A lone phenylalanine sits among the arginines and lysines of one helix in the target, an Lrp/AsnC family transcriptional regulator from a Candidatus Bathyarchaeota archaeon. That basic helix and a neighboring strand form most of the site, and the binder is an antibody Fv. Every structure, gain and loss described here is a computational estimate, not a measurement.

Target: MIEAYVLLRIKPGQDRSVFRKVKKLKRVTEMDTVYGEYDLLIKVQVETMEDLDSFIFDTVRAIKGVERSTTLITIEPPVEGKGR

Starting design: VH: QVQLVQSGAEVKKPGASVKVSCKASGYTFTEDDISWVRQAPGQGIEWMGWIDPEDGDTNYAQKVQGRVTMTTDRSTSTAYMDLRSLRSDDTAVYYCARMKDDYTRYSYHDYYMDVWGQGTTVTVSS VL: DVVMTQSPLSLPVTLGQPASISCRSSQSLRLNKDDTDLNWFQQRPGQSPRRLIYKASSRASGVPDRFSGSGSGTDFTLKISRVEAEDVGFYYCMQTLHTPYTFGGGTKVEIK

Here is the predicted structure of the unmutated complex.
């Protein structure tokens, strides 16, 4: 299981349209609006790097109104829960 | 006023197909998804799927996958649900419902049925 | 699939008295935001369902203030502060977070 965060920049005036499409994607597990260079942060879960690449290029970037995306793939150190 | 008006009751034999229509008015048809649900006599409510009228994208519940086709006609603001290979346990009232969101900068994951059609009774009997 | 469990299945009530309906989901319906994709519907006899509560606690337009929703995570409650004769019918909870979207089994409210 691969987890990644994807930052999306959305064409002005198309934010609801993009949000509506993104929230229906089963591989998107979390969404948050962000302020600044990007507009939307999503968390994605896929099985393989091939699945991630296909999802980003064939699905996310194909959504009308997505101008740019940046993918951050998580490195999974153990989180013990103690003290956090 | 937002309104969903469905086609009339249908009586079918096993193995036949039924196509239920759902005409929308009072809003921009392509802005919101349409879900289809059904309620068998004396039973709870079962979600069948949704269709996005903007591009025709669909998501079907696994239980009806392969037997259902959902379509829209944007020129008439009408959604259709076509259920094939009917069985007696498909006897139910079928509803269309508009899926809404209260999009804001801070609330964009909410997704709910806000308006329901009046229902279409489909009876499948020998 | 997210299983939605309602209780009670049958709720006979006295007019003017409060009523309470529980809904429990098999998975948390809470996200990173305050929004929760838990809905309540009323279905009067012979009618289509109508929306009562969305986002667990937000009352839909035109719904009397005697209806209120509460809860988060996996445990949710619909309350009617003073039951009226027009409140007879079925009540359903529904989650719209994970496909397939699922309903509770329903609660029949009737006057005893």
């Amino acid at each position: 299981m691969i987890e990644a965060y994807v930052l999306l920049r959305i064409k002005p005036g198309q934010d609801r349209s993009v949000f509506r499409k993104v929230k229906k994607l089963k591989r998107v597990t979390e969404m948050d609006t962000v302020y600044g260079e990007y507009d939307l942060l999503i968390k994605v879960q896929v099985e393989t790097m091939e699945d991630l690449d296909s999802f980003i290029f064939d699905t996310v970037r194909a959504i009308k109104g997505v101008e740019r995306s940046t993918t951050l793939i998580t490195i999974e150190p153990p989180v013990e829960g103690k003290g956090r | 006023q937002v309104q969903l008006v469905q086609s009339g009751a249908e009586v079918k034999k096993p193995g036949a197909s039924v196509k239920v229509s759902c005409k929308a008015s009072g809003y921009t048809f392509t802005e919101d998804d349409i879900s289809w649900v059904r309620q068998a006599p004396g039973q709870g409510i079962e979600w069948m799927g949704w269709i996005d009228p903007e591009d025709g994208d669909t998501n079907y519940a696994q239980k009806v996958q392969g037997r259902v086709t959902m379509t829209t006609d944007r020129s008439t603001s009408t959604a259709y649900m076509d259920l094939r290979s009917l069985r007696s346990d498909d006897t139910a009232v079928y509803y269309c419902a508009r899926m809404k969101d209260d999009y804001t900068r801070y609330s964009y994951h909410d997704y709910y049925m806000d308006v329901w059609g009046q229902g279409t009774t489909v009876t499948v009997s020998s | 699939d997210v299983v939605m469990t309602q209780s009670p299945l049958s709720l006979p009530v006295t007019l003017g008295q409060p009523a309470s309906i529980s809904c429990r989901s098999s998975q948390s319906l809470r996200l990173n935001k305050d929004d929760t994709d838990l809905n309540w519907f009323q279905q009067r006899p012979g009618q289509s369902p109508r929306r009562l509560i969305y986002k667990a606690s937000s009352r839909a337009s035109g719904v009397p203030d005697r209806f209120s929703g509460s809860g988060s995570g996996t445990d949710f409650t619909l309350k009617i502060s003073r039951v009226e004769a027009e409140d007879v019918g079925f009540y359903y909870c529904m989650q719209t977070l994970h496909t397939p979207y699922t309903f509770g089994g329903g609660t029949k409210v009737e006057i005893k």

Binder residues carry H: or L: for the heavy or light chain, and target residues have no prefix. Numbering is sequential along each chain, not by an antibody scheme.

At the start, H:Asp32 and H:Asp101 form salt bridges with Arg16, while H:Asp33, H:Asp52 and H:Asp55 between them pair with Arg20, Lys21 and Lys24. H:Tyr103 and H:Tyr108 lie against the helix's phenylalanine, Phe19. Each variant is made from and compared with the reference, the best design so far.

H:Asp33Asn with H:Tyr108Met is predicted to be strongly unfavorable. In the reference, the CDR-H1 aspartate pairs with Arg20 and Lys24, and the CDR-H3 tyrosine covers Phe19 and the strand from Met31 to Thr33, hydrogen bonding to the strand's backbone. The variant cannot be placed reliably, so the lost charge and lost phenol are both only plausible causes.

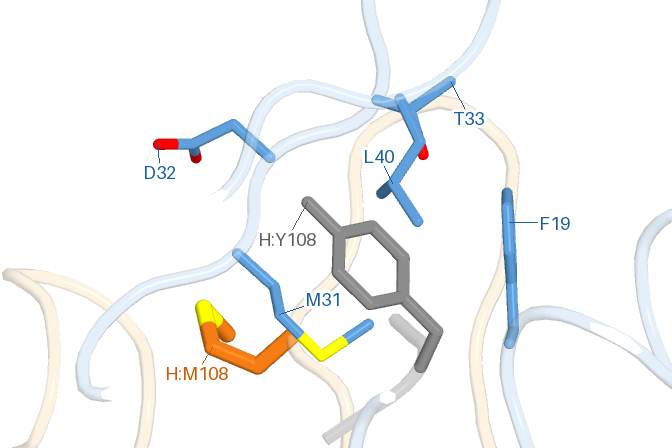
H:Tyr108Met laid onto the reference pose, with the old side chain gray, the new one orange, and target Phe19, Met31, Asp32, Thr33 and Leu40 blue. The close-ups each come from a single predicted structure, whose polar contacts are dashed; the text follows the consensus of the predictions, so the two can differ.

If H:Asp52Gly and H:Arg105Met are made, binding is likely to be poorer. H:Asp52 in CDR-H2 bridges Arg20, Lys21 and Lys24, whereas H:Arg105 in CDR-H3 bonds to Thr33 through its backbone. No trustworthy pose emerges, but methionine could keep a backbone bond, making the missing carboxylate the likelier cost.

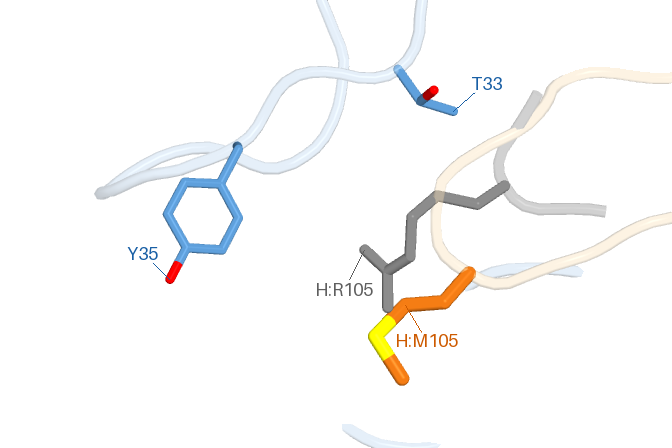
H:Arg105Met with target Thr33 and Tyr35.

Predicted binding, given H:His109Phe and H:Tyr111Phe in CDR-H3, rises. The histidine only grazes Met31, while H:Phe109 rests against Met31 and Asp32 and makes a backbone hydrogen bond to Lys23. H:Phe111 extends its position's contact from Lys23 to Arg20 and Lys24. The less polar rings probably suit methionine and the aliphatic stems of basic residues. Both edits are kept.

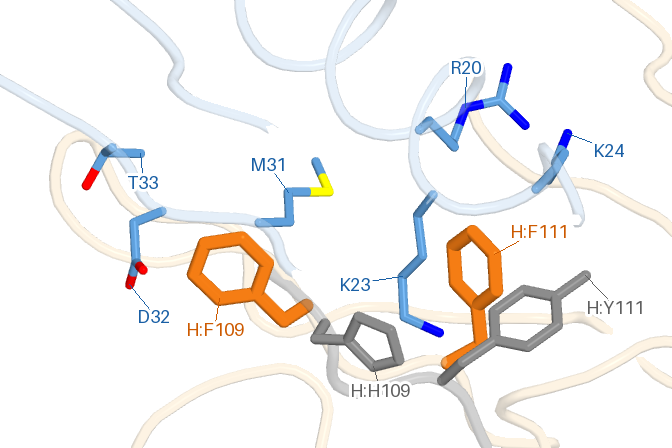
H:His109Phe and H:Tyr111Phe with target Arg20, Lys23, Lys24 and Met31 to Thr33.

For the H:Asp33Trp and H:Asp52Gln variant, the computed verdict is a severely impaired binder. Both aspartates pair with Arg20 and Lys24, and neither replacement is charged. Without a dependable pose, lost charge complementarity is a reasonable inference, though the bulk of tryptophan may contribute.

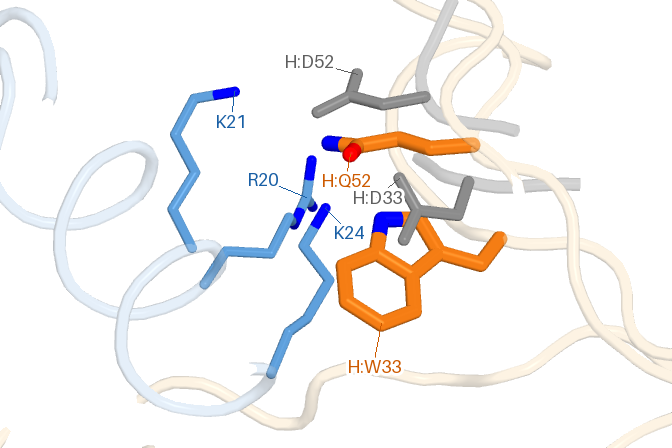
H:Asp33Trp and H:Asp52Gln with target Arg20, Lys21 and Lys24.

With L:Asp35Asn and L:Thr96Val in place, the target is predicted to be engaged better than by the reference. The CDR-L1 position has no stable contact before or after, and valine in CDR-L3 skims Lys23 as threonine does. L:Asn32 newly settles against Asp32, but the edited residues' own contacts do not explain the gain. Both edits carry forward.

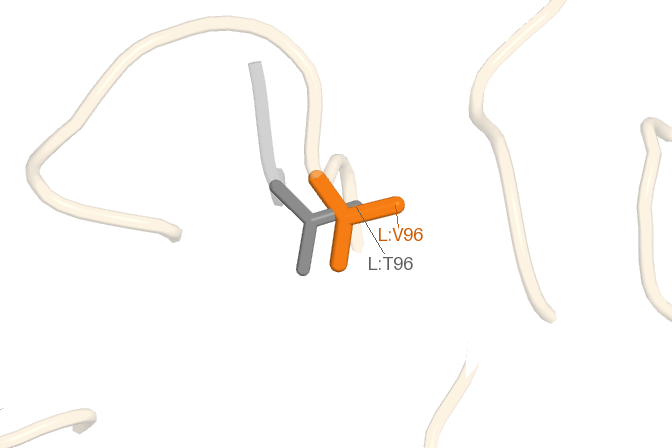
L:Thr96Val, with no target residue near enough to draw.

Following H:Tyr106Arg, H:Phe109Tyr and H:Asp110Glu, the Fv is expected to bind more weakly. Among these CDR-H3 residues, the arginine gains a hydrogen bond to Tyr35, and the glutamate stays at the fringe of Lys23. H:Phe109 by now lies against Phe19, Lys23 and Met31, and tyrosine trades the latter two for Arg20. A hydroxyl may suit this nonpolar spot poorly, though its effect is not isolated.

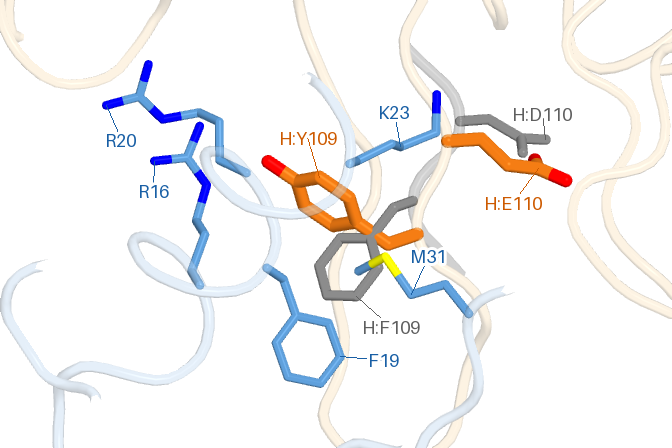
H:Phe109Tyr and H:Asp110Glu with target Arg16, Phe19, Arg20, Lys23 and Met31.

H:Asp55Glu with H:Phe109Met is computed to be unfavorable. The longer CDR-H2 acid keeps its salt bridge to Lys21, but H:Asp52 loses its own to that lysine. Methionine lies along the helix from Arg16 to Lys23 and leaves Met31, as the tyrosine did. Either the disturbed acidic cluster or the lost strand contact could be responsible.

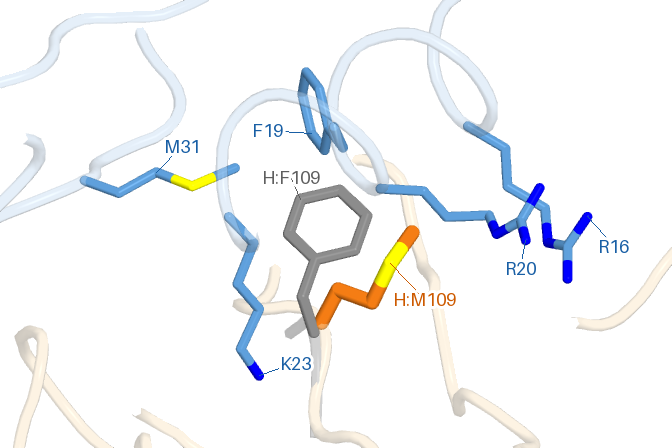
H:Phe109Met with target Arg16, Phe19, Arg20, Lys23 and Met31.

If L:Leu31Asn and L:Asp37Gln are made in CDR-L1, the prediction is poorer binding. The leucine nestles against Lys23, Glu30 and Met31, and the aspartate pairs with Lys23. Neither amide holds a lasting contact, and a new salt bridge from L:Lys33 to Asp32 apparently fails to compensate.

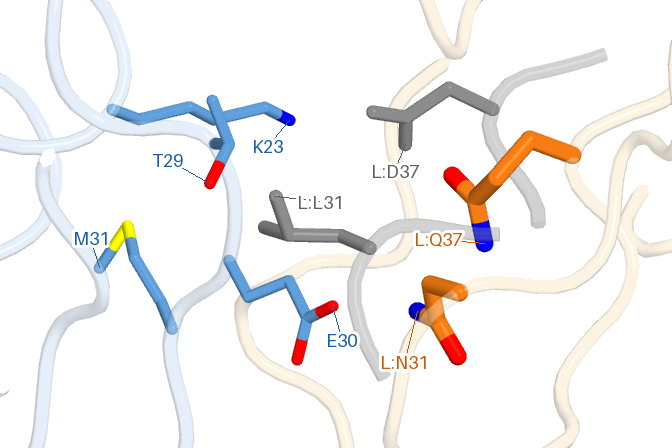
L:Leu31Asn and L:Asp37Gln with target Lys23, Thr29, Glu30 and Met31.

Modelled binding, given H:Ser107Gly and L:Asp37Met, rises. Where serine in CDR-H3 hardly reaches Thr33, glycine makes a backbone hydrogen bond, perhaps because its flexibility lets the loop approach the strand. H:Asp101 gains a bridge to Arg20, and a like-charge encounter between H:Lys100 and Arg16 disappears. Methionine gives up the Lys23 salt bridge, which therefore looks dispensable and casts suspicion on L:Leu31Asn in the previous variant. Both new edits join the reference.

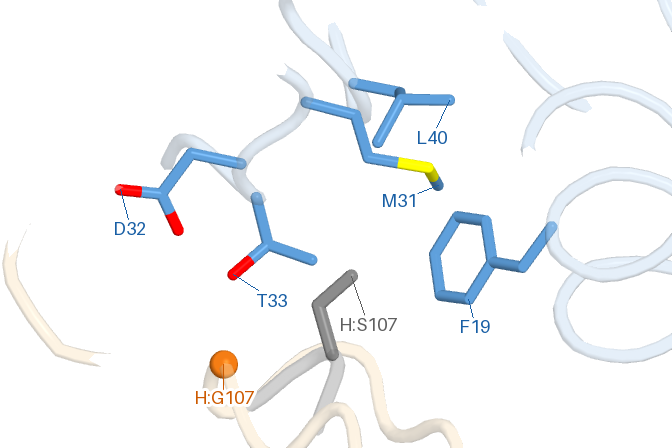
H:Ser107Gly with target Phe19, Met31, Asp32, Thr33 and Leu40.

For H:Tyr106Phe with L:Leu31Asn, the predicted verdict is a greatly impaired binder. The CDR-H3 ring is peripheral in either form. L:Leu31, however, leans on Met31 and shares a backbone-to-backbone hydrogen bond with it, and asparagine loses both. The pose shifts, and H:Phe109 leaves Phe19. This second setback involving L:Leu31Asn suggests that the leucine helps anchor the light chain on the strand.

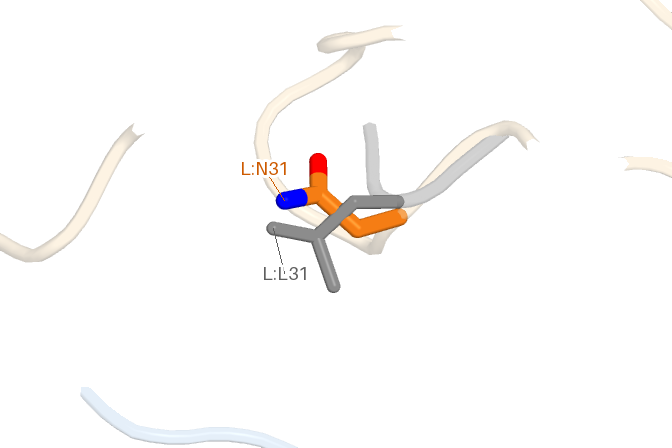
L:Leu31Asn, with the old binder laid onto the new pose and no target residue near enough to draw.

With H:Asn59Tyr and H:Thr104Leu in place, the target is expected to be engaged less well than by the reference. The CDR-H2 asparagine brushes Lys26, and the CDR-H3 threonine brushes Phe19 and Thr33. Their larger replacements find no steady partner. Since other residues gain contacts, these small losses do not clearly explain the result.

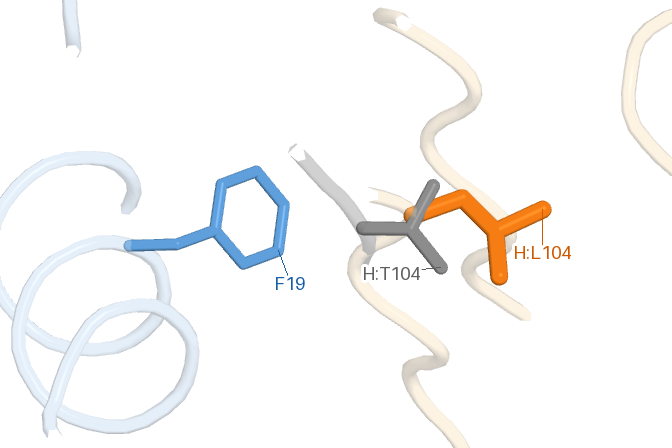
H:Thr104Leu with target Phe19.

Following H:Tyr103Glu and L:Met37Trp, the Fv is predicted to bind far more weakly. The CDR-H3 tyrosine spans Phe19, Arg20 and Lys23, but glutamate keeps no stable contact despite the positive charge nearby. Tryptophan does settle against Lys23, while H:Arg105 and H:Phe109 lose strand contacts. The surface around Phe19 probably favors a ring over another acid, although the bulky tryptophan could also be disruptive.

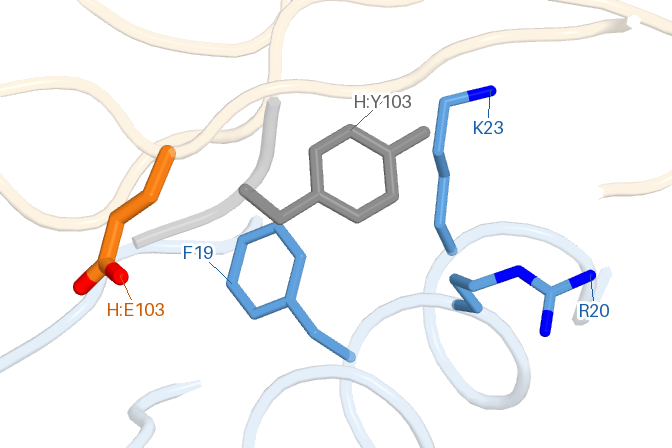
H:Tyr103Glu with target Phe19, Arg20 and Lys23.

H:Glu31Tyr with H:Asp52Trp is modelled as strongly unfavorable. The CDR-H1 tyrosine retains the backbone bond to Arg16 and adds packing there. Tryptophan lies over Ser17, Arg20 and Lys21, replacing the aspartate's salt bridges to Arg20 and Lys24. As with glycine and glutamine at this position, the lost charge is a likely cost, which added surface does not seem to repay.

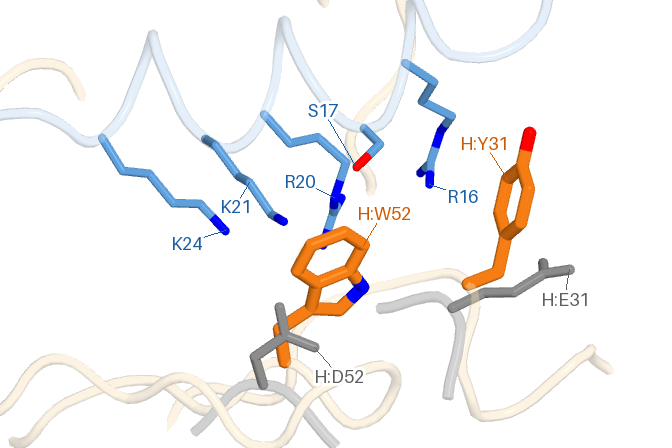
H:Glu31Tyr and H:Asp52Trp with target Arg16, Ser17, Arg20, Lys21 and Lys24.

If L:Lys33Arg, L:His98Gln and L:Pro100Asn are made, binding is expected to be better. Arginine in CDR-L1 abandons the lysine's bridge to Asp32, and the CDR-L3 amides come just within reach of Lys26, so direct contacts explain little. The benefit may be indirect, since H:Asp52 regains Lys21, H:Glu54 pairs with Arg20, and L:Met37 closes on Lys23. All three edits are kept.

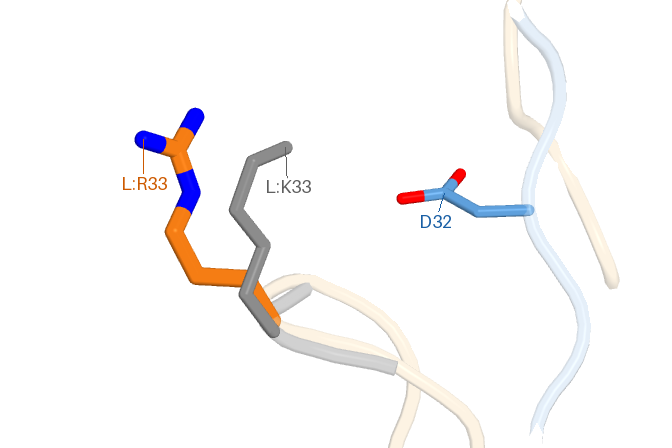
L:Lys33Arg with target Asp32.

Predicted binding, given H:Asp55Trp and L:Asn32Arg, drops sharply. Tryptophan exchanges the Lys21 salt bridge for contact with Lys64, and neighboring H:Asp52 and H:Glu54 lose their bridges to Lys21 and Arg20 respectively. In CDR-L1, arginine forms a salt bridge with Asp32 but lacks the asparagine's hydrogen bond to the Met31 backbone. The damage could arise at the helix, the strand or both.

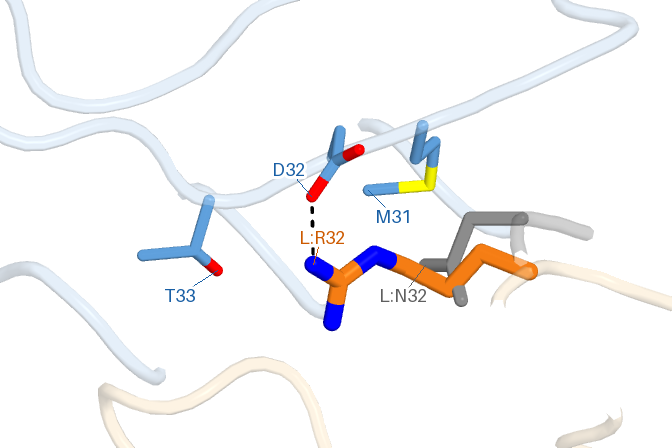
L:Asn32Arg with target Met31, Asp32 and Thr33.

For the L:Arg30Pro, L:Asn32Gly and L:Leu97Val variant, the computed verdict is a much impaired binder. Valine preserves the CDR-L3 backbone bond to Lys23, and proline loses only a glancing contact with Thr29. Glycine bonds to the Met31 backbone but no longer holds Asp32, while L:Leu31 loses its own bond to Met31. Flanking that leucine with a rigid proline and a flexible glycine may reshape CDR-L1.

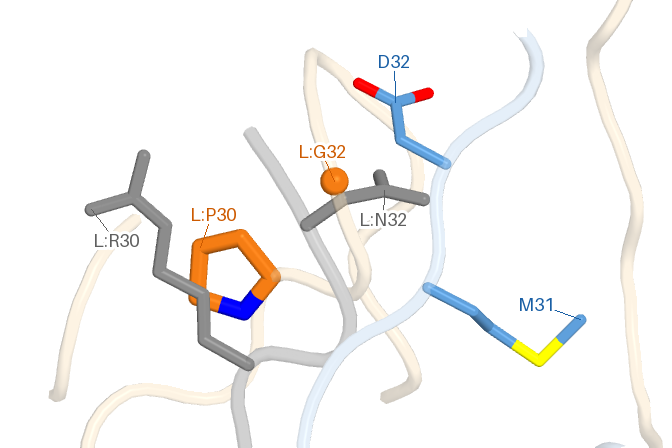
L:Arg30Pro and L:Asn32Gly with target Met31 and Asp32.

The best design overall combines H:Ser107Gly, H:His109Phe and H:Tyr111Phe with L:Lys33Arg, L:Asp35Asn, L:Asp37Met, L:Thr96Val, L:His98Gln and L:Pro100Asn. It is predicted to be far better than the start, and its interface is modelled with confidence.

Final design: VH: QVQLVQSGAEVKKPGASVKVSCKASGYTFTEDDISWVRQAPGQGIEWMGWIDPEDGDTNYAQKVQGRVTMTTDRSTSTAYMDLRSLRSDDTAVYYCARMKDDYTRYGYFDFYMDVWGQGTTVTVSS VL: DVVMTQSPLSLPVTLGQPASISCRSSQSLRLNRDNTMLNWFQQRPGQSPRRLIYKASSRASGVPDRFSGSGSGTDFTLKISRVEAEDVGFYYCMQVLQTNYTFGGGTKVEIK

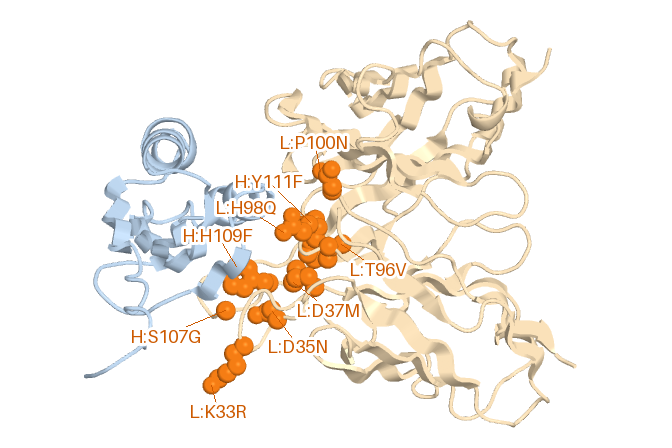
The final complex, with the target pale blue, the binder pale orange, and side chains that differ from the start as orange spheres.

Against the basic helix, the predictions favor a cluster of carboxylates: H:Asp32 and H:Asp101 for Arg16, and H:Asp33, H:Asp52, H:Glu54 and H:Asp55 for Arg20, Lys21 and Lys24. Around Phe19 and Met31 they favor aromatic and nonpolar side chains, supplied by H:Tyr103, H:Phe109 and L:Leu31. Along the strand they favor close hydrogen bonding, from the backbones of H:Arg105 and the small H:Gly107 to Thr33, and from L:Asn32 to Met31 and Asp32. Lys23 appears well served by packing from L:Met37 and backbone bonds from CDR-L3, without a salt bridge.

They disfavor variants that put neutral or bulky residues in the acidic cluster, add polarity near Phe19 and Met31, or disturb CDR-L1 at the strand. Because every variant combines edits, each of these single-position preferences remains an inference.